# Fitting a minibinder to a SUKH-1 protein

A loop tryptophan stands out at this site, amid further tryptophans, a patch of aliphatic side chains and scattered charges. The target is SUKH-1, an SMI1/KNR4 family protein from Gammaproteobacteria, possibly a single domain of it. The binder is a helical miniprotein of 88 residues.

Target sequence: MTDQTLNGIQVNGIGYSVVSAEPGVFSPWDYGIEPESVCSSNWSGYVAGYEVVEDVLRLSSLSVGWSPPRKRPKSQQLAPDDPLRILDDWDPAPLPALNGVEPESIGGGYMHYADLAMPLDYSGRILGCSGDPDSPLPGECQVFTFESGRLVEIVESSWSGFLELL

Starting binder: MSEEERRIRIYEILLIIMDYLKELMIKVEKYEKKKGESDEELEEAFWFIRRKMRFVKFGMWKVEKGLELSSDELHQLKSLLRKVRRAQ

Backbone model:
């Protein structure tokens, strides 16, 4: 199995990779966004960037696998039995704006929402690691506890410690 | 529906999608041979099909290991199935 790209979370000026969250933090499917998996390192088809500002959890960025529908002139329409029609007929769902932000292409089959500042009403726990989660140095792995979108507790932990807290 | 019944149903869906993708790959390969050359659209079609096959193989691997697909992965699978059925 290919190692998966992790979501990120910024807390007190430190960037952490989201190793685990219970429950899940954000899903683009809840907002009418249908990500496509465009590489083996990202099966979910998206990467979310979170931030905590004044104890409020926000979605700050979102990259989604998505390609615009192909536009083929009628004079160049493919025959019904042409196998290349898969490229024309695989229409993706339109990408909506999120929190008033339109997505922009960033290449590689990804569209990106930048500077979202979108508050999330999340209650749960996130394990974030700023270093190697398999060999963490003191203070590198933290459990962030949220209640209704507000950070209420930070506890230093490890991956095995996170499982014990669940 | 029991957890075992759900896993069986998910695997059946994965097989339906994989069978379609394999048939589509064969059609694109035949079209390339008949055309006698490759171009950007043919390469894009091969790439597209292979990407979808990789996702389906990942799903099959999870089910074979007794692992559950995440909510996001189930959404992806449902979207794939809908598109496959529309293309048939």

All structures and outcomes here are model predictions, and experiments might disagree. Each mutant is compared with its parent, the best design so far, and every edit is to the binder.

## 1. F55H

Is F55H likely to make the binder stickier toward the target?

Result: No, predicted binding is about the same. Phe55, in the binder's second helix, rests against the target's Trp43. Histidine keeps that contact and hydrogen-bonds to the target's Ser37 and Cys39 backbone, but binder Arg54 leaves Trp43. Gains and losses may cancel, and the starting design remains the parent.

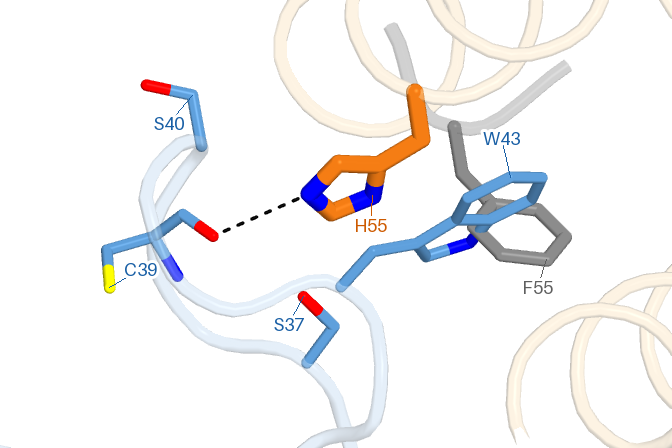
F55H beside target Ser37, Cys39, Ser40 and Trp43, with the old side chain gray, the new one orange and target residues blue. Dashes in these pictures mark polar contacts in a single prediction; the text counts only contacts that most of the models share.

## 2. F55L

Relative to the parent, would F55L be expected to raise or lower binding?

Result: Neither; it likely leaves binding unchanged. Leucine lies against the target's Ser37 and Trp43, and its backbone hydrogen-bonds to Trp43. In this parent, an aromatic ring at 55 appears dispensable. The edit is not kept.

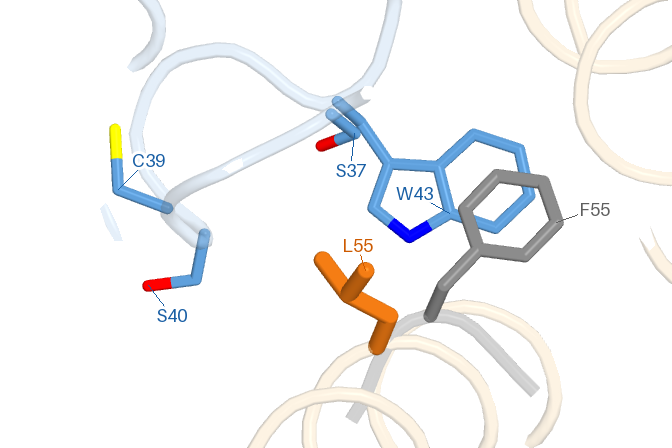
F55L with target Ser37, Cys39, Ser40 and Trp43.

## 3. L24R and D72L

Where does the L24R, D72L mutant stand relative to the parent?

Result: Far behind in predicted binding, with no reliably modelled complex. In the parent, first-helix Leu24 touches the target's Ile86, while third-helix Asp72 hydrogen-bonds to the target's Ser27 and Tyr46. One edit brings charge to a greasy contact and the other removes a polar anchor. Either could be responsible, and both are dropped.

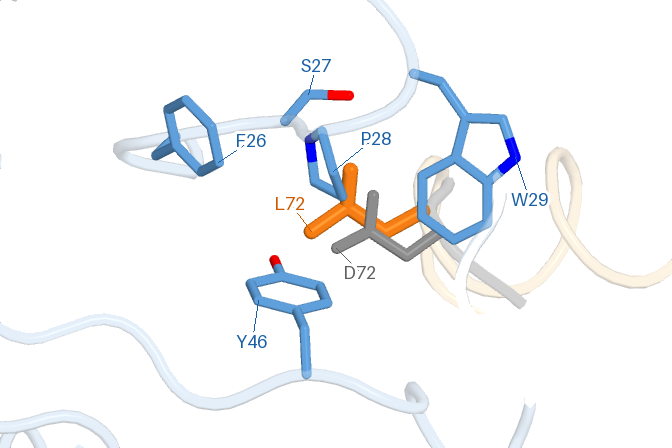
D72L with target Phe26, Ser27, Pro28, Trp29 and Tyr46.

## 4. S79Y

Tighter or looser binding after S79Y?

Result: Tighter, the model predicts. Ser79, in the third helix, reaches only the target's Trp29. Tyrosine extends across Trp29, Glu34 and Trp90, so its broad ring probably fills space that serine leaves empty. This mutant becomes the parent.

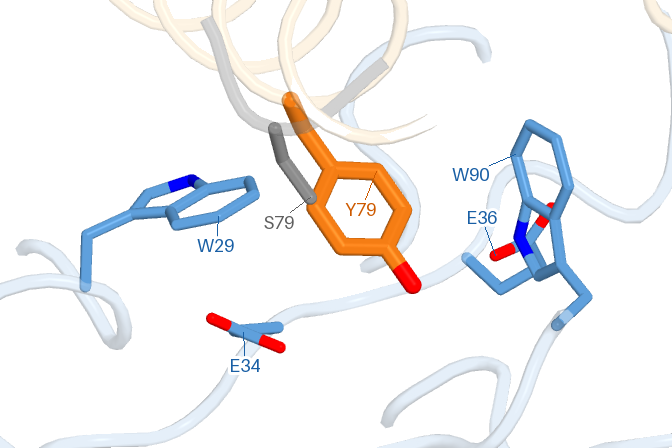
S79Y with target Trp29, Glu34, Glu36 and Trp90.

## 5. K27R and F55H

Is the K27R, F55H mutant an improvement over the parent?

Result: No, it is a predicted step backward, and its placement on the target is uncertain. In the parent, first-helix Lys27 leans on the target's Pro83, and Phe55 on Trp43. Arginine preserves the charge but changes the shape, while histidine adds polarity. This mutant cannot separate their effects, and neither is kept.

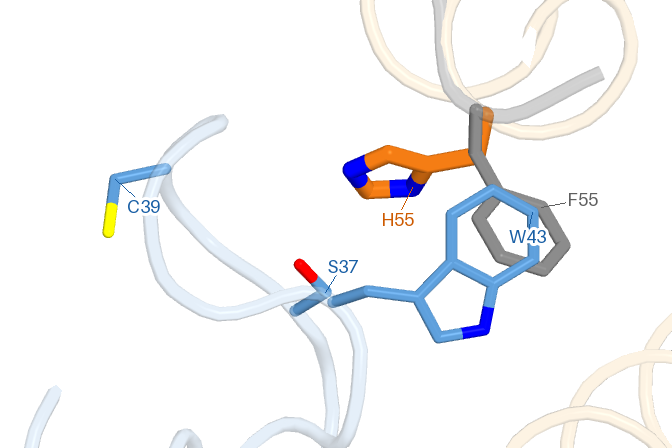
F55H with target Ser37, Cys39 and Trp43.

## 6. F55H

Is F55H alone likely to make the Tyr79 parent stickier?

Result: No, likely less sticky. Histidine again touches the target's Trp43 and hydrogen-bonds to Ser37, while binder Lys27 and Asp72 lose their packing on target Pro83 and Ser44, respectively. The contacts do not clearly explain why a previously neutral edit now costs something. Phe55 stays.

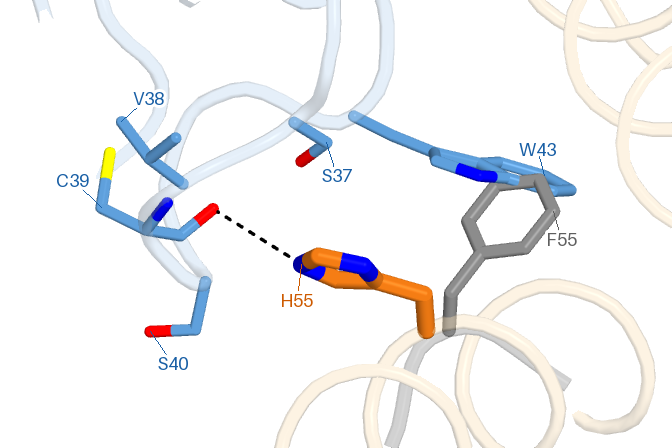
F55H with target Ser37, Val38, Cys39, Ser40 and Trp43.

## 7. E41A and R54N

Would E41A with R54N be expected to raise or lower binding?

Result: Lower it, most likely, and no dependable pose emerges. Both positions lie in the second helix. The parent's Glu41 forms a salt bridge with the target's Arg72, and its Arg54 lies against Trp43. Alanine cannot pair charges and asparagine has less reach, so either loss may matter. The parent stands.

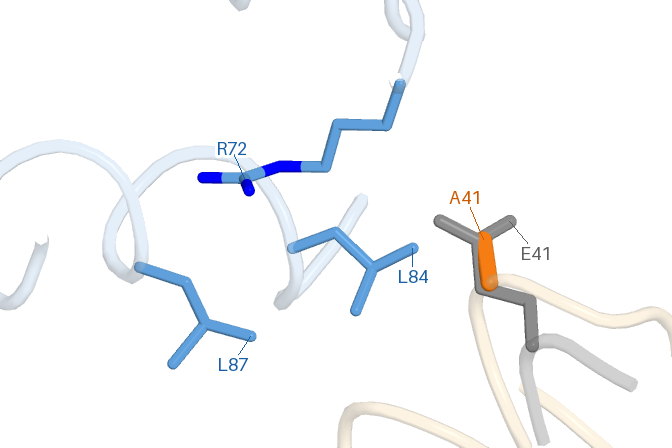
E41A with target Arg72, Leu84 and Leu87.

## 8. E41R and K52N

Where does the E41R, K52N mutant stand against the parent?

Result: Far behind, by prediction, and the model cannot place it with confidence. Arginine at 41 would face the target's like-charged Arg72, although acidic Asp88 is also near. Asparagine at 52 gives up the lysine that pairs with target Glu36 and touches Trp90. Broken charge pairing is a plausible cause, but neither edit is isolated. Both are discarded.

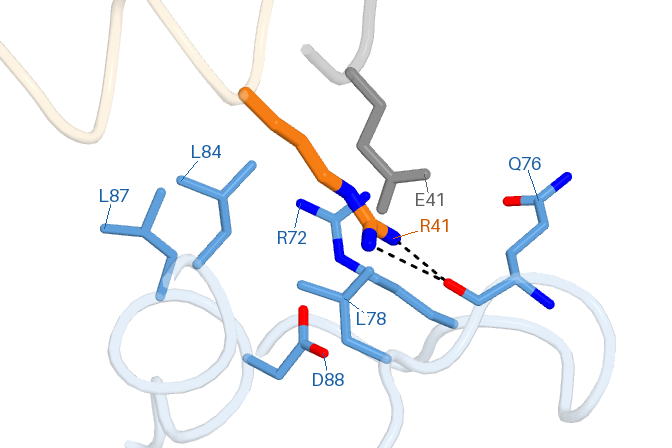
E41R with target Arg72, Gln76, Leu78, Leu84, Leu87 and Asp88.

## 9. R51L and R86K

Tighter or looser binding after R51L with R86K?

Result: Much tighter, as modelled. Second-helix Arg51 touches only the target's Val38, whereas leucine nestles against Val38, Cys39, Ser40 and Trp43. In the third helix, Arg86 has no lasting target contact, and lysine merely grazes the target's Asp89. The contacts suggest that a compact hydrophobic side chain suits this loop, though leucine's share is not tested separately. Both edits enter the parent.

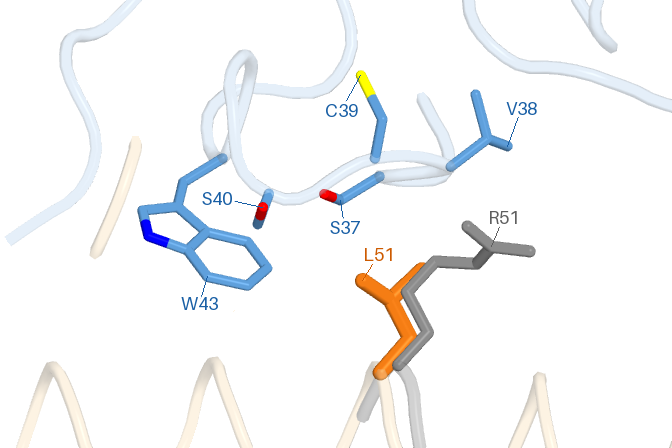
R51L with target Ser37, Val38, Cys39, Ser40 and Trp43.

## 10. F55H

Does F55H improve on the parent that carries Leu51?

Result: No, it is a large predicted step backward. Histidine still touches the target's Trp43 and hydrogen-bonds to Ser37 and the Cys39 backbone, but binder Leu51 and Arg54 both lose Trp43. Phenylalanine may support a shared packing arrangement that the new hydrogen bonds cannot replace, and it is retained.

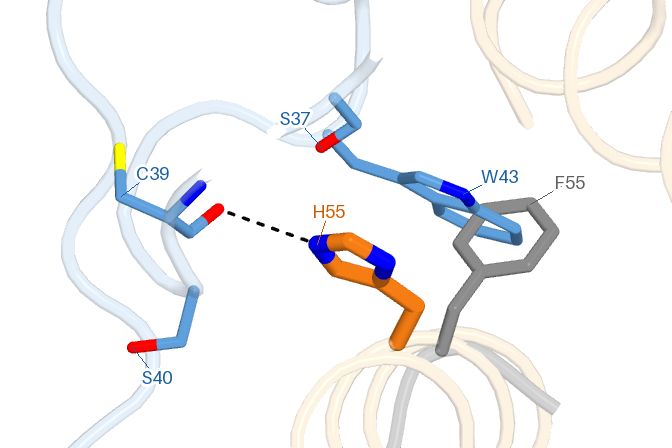
F55H with target Ser37, Cys39, Ser40 and Trp43.

## 11. Y31L

Is Y31L likely to make the binder stickier?

Result: Yes, likely stickier. At this first-helix position, tyrosine and leucine both meet the target's Pro83 and Leu84, so the contacts alone do not explain the gain. A smaller, wholly nonpolar side chain may fit this aliphatic patch more comfortably. Leu31 is carried forward.

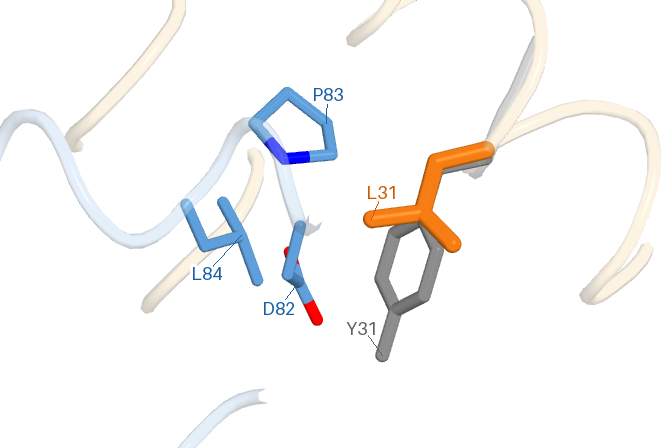
Y31L with target Asp82, Pro83 and Leu84.

## 12. F55H

With Leu31 in place, would F55H be expected to raise or lower binding?

Result: Lower it sharply, most likely. Histidine makes its familiar bonds to the target's Ser37 and Cys39, and binder Leu51 again parts from Trp43. Salt bridges from binder Glu41 to target Arg70 and binder Lys52 to target Glu36 also disappear, suggesting a wider disturbance. The parent is unchanged.

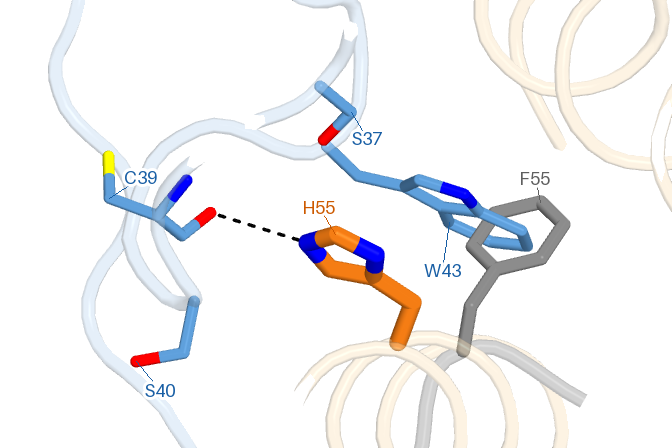
F55H with target Ser37, Cys39, Ser40 and Trp43.

## 13. F55L

Where does the F55L mutant stand relative to the current parent?

Result: Far behind in computed binding. Leu55 touches the target's Ser37 and Trp43, but binder Leu51 loses Ser40 and Trp43, and binder Trp47 loses Val38. Hydrophobicity alone seems insufficient. Once Leu51 is present, phenylalanine's size and flat shape appear to matter, and Phe55 remains.

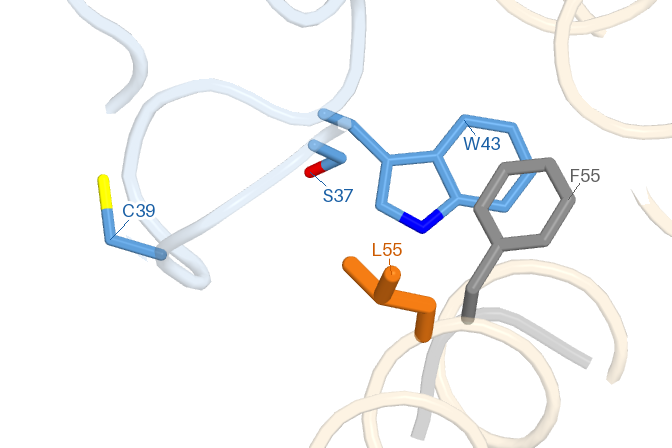
F55L with target Ser37, Cys39 and Trp43.

## 14. R54D and F55H

Tighter or looser binding after R54D with F55H?

Result: Much looser, in the prediction. The parent's Arg54 hydrogen-bonds to the target's Ser40 and lies on Trp43, while aspartate only touches Ser40. His55 bonds to the same loop as before, and binder Leu51 again leaves Trp43. F55H alone already costs heavily, so aspartate's contribution is unclear. Neither edit is kept.

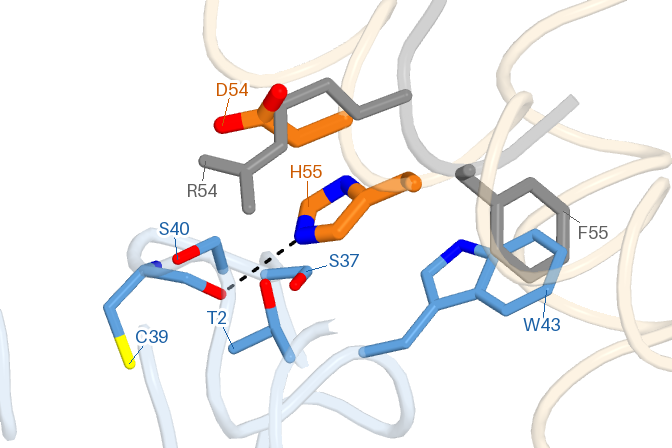
R54D and F55H with target Thr2, Ser37, Cys39, Ser40 and Trp43.

## 15. H75R

Is the H75R mutant an improvement over the parent?

Result: No, the model puts it a long way back. Third-helix His75 rests on the target's Trp29. Arginine keeps that contact and adds a salt bridge to target Asp30, while binder Asp72 and Gln76 stop packing against target Ser44. The longer side chain may shift the helix, though the contacts hardly account for so large a drop. His75 stays.

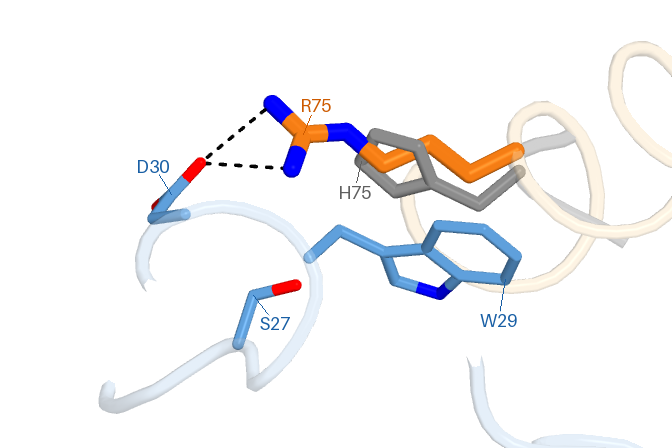
H75R with target Ser27, Trp29 and Asp30.

## 16. R54D

Is R54D alone likely to make the binder stickier?

Result: No, likely less sticky. Aspartate still touches the target's Trp43 but loses arginine's hydrogen bond to Ser40. A short acidic side chain probably serves this spot less well than a long hydrogen-bond donor that can lie along the tryptophan ring. The parent keeps Arg54.

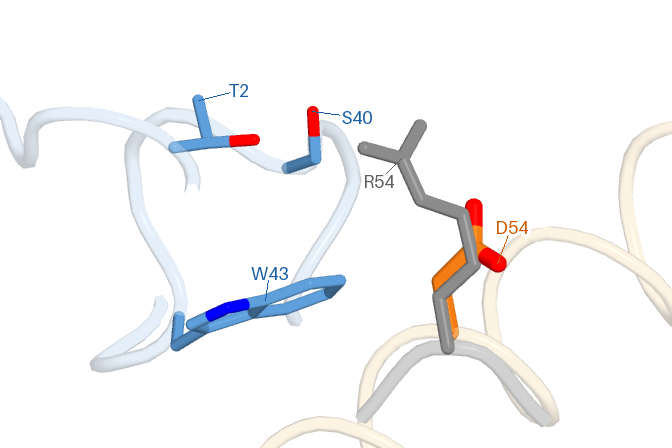
R54D with target Thr2, Ser40 and Trp43.

## What does this target want from a binder?

The best design is the trial 11 mutant, carrying Y31L, R51L, S79Y and R86K. It is predicted to bind far better than the starting design, with a confidently modelled interface.

Final binder: MSEEERRIRIYEILLIIMDYLKELMIKVEKLEKKKGESDEELEEAFWFIRLKMRFVKFGMWKVEKGLELSSDELHQLKYLLRKVRKAQ

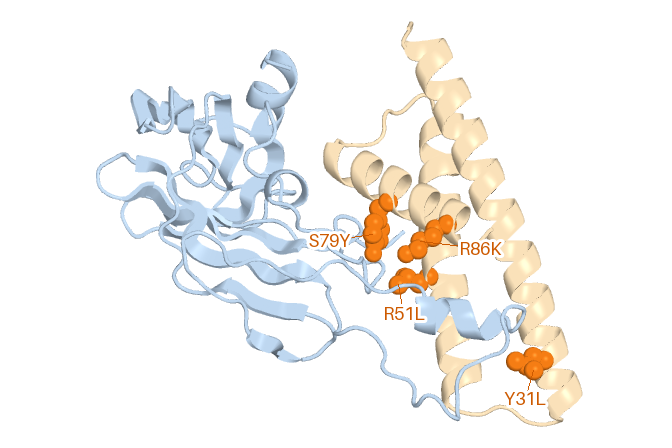
The final complex, with the target pale blue, the binder pale orange and side chains that differ from the start as orange spheres.

Around the target's Trp43 loop, the predictions favor a cluster of binder side chains: compact, hydrophobic Leu51, aromatic Phe55 and long Arg54, joined by the untested Phe58. Near the target's Trp29, they favor a large ring at binder position 79 and histidine over arginine at 75. Against the target's Pro83 and Leu84, leucine is preferred to tyrosine at binder position 31. Binder Leu24 and Phe48 extend the nonpolar contact to target Ile86.

The favored design also keeps complementary polar partners. Binder Glu41 and Glu44 face the target's arginines, binder Lys52 and Arg82 pair with target Glu36 and Glu34, and binder Asp72 bonds to target Tyr46. Evidence for these is weaker, since they change only in double mutants or not at all.

The predictions discourage aspartate at 54 and, once the surrounding packing is established, histidine or leucine at 55. An added hydrogen bond or salt bridge does not ensure a predicted gain, and an edit that is harmless in one parent can be costly in a better one.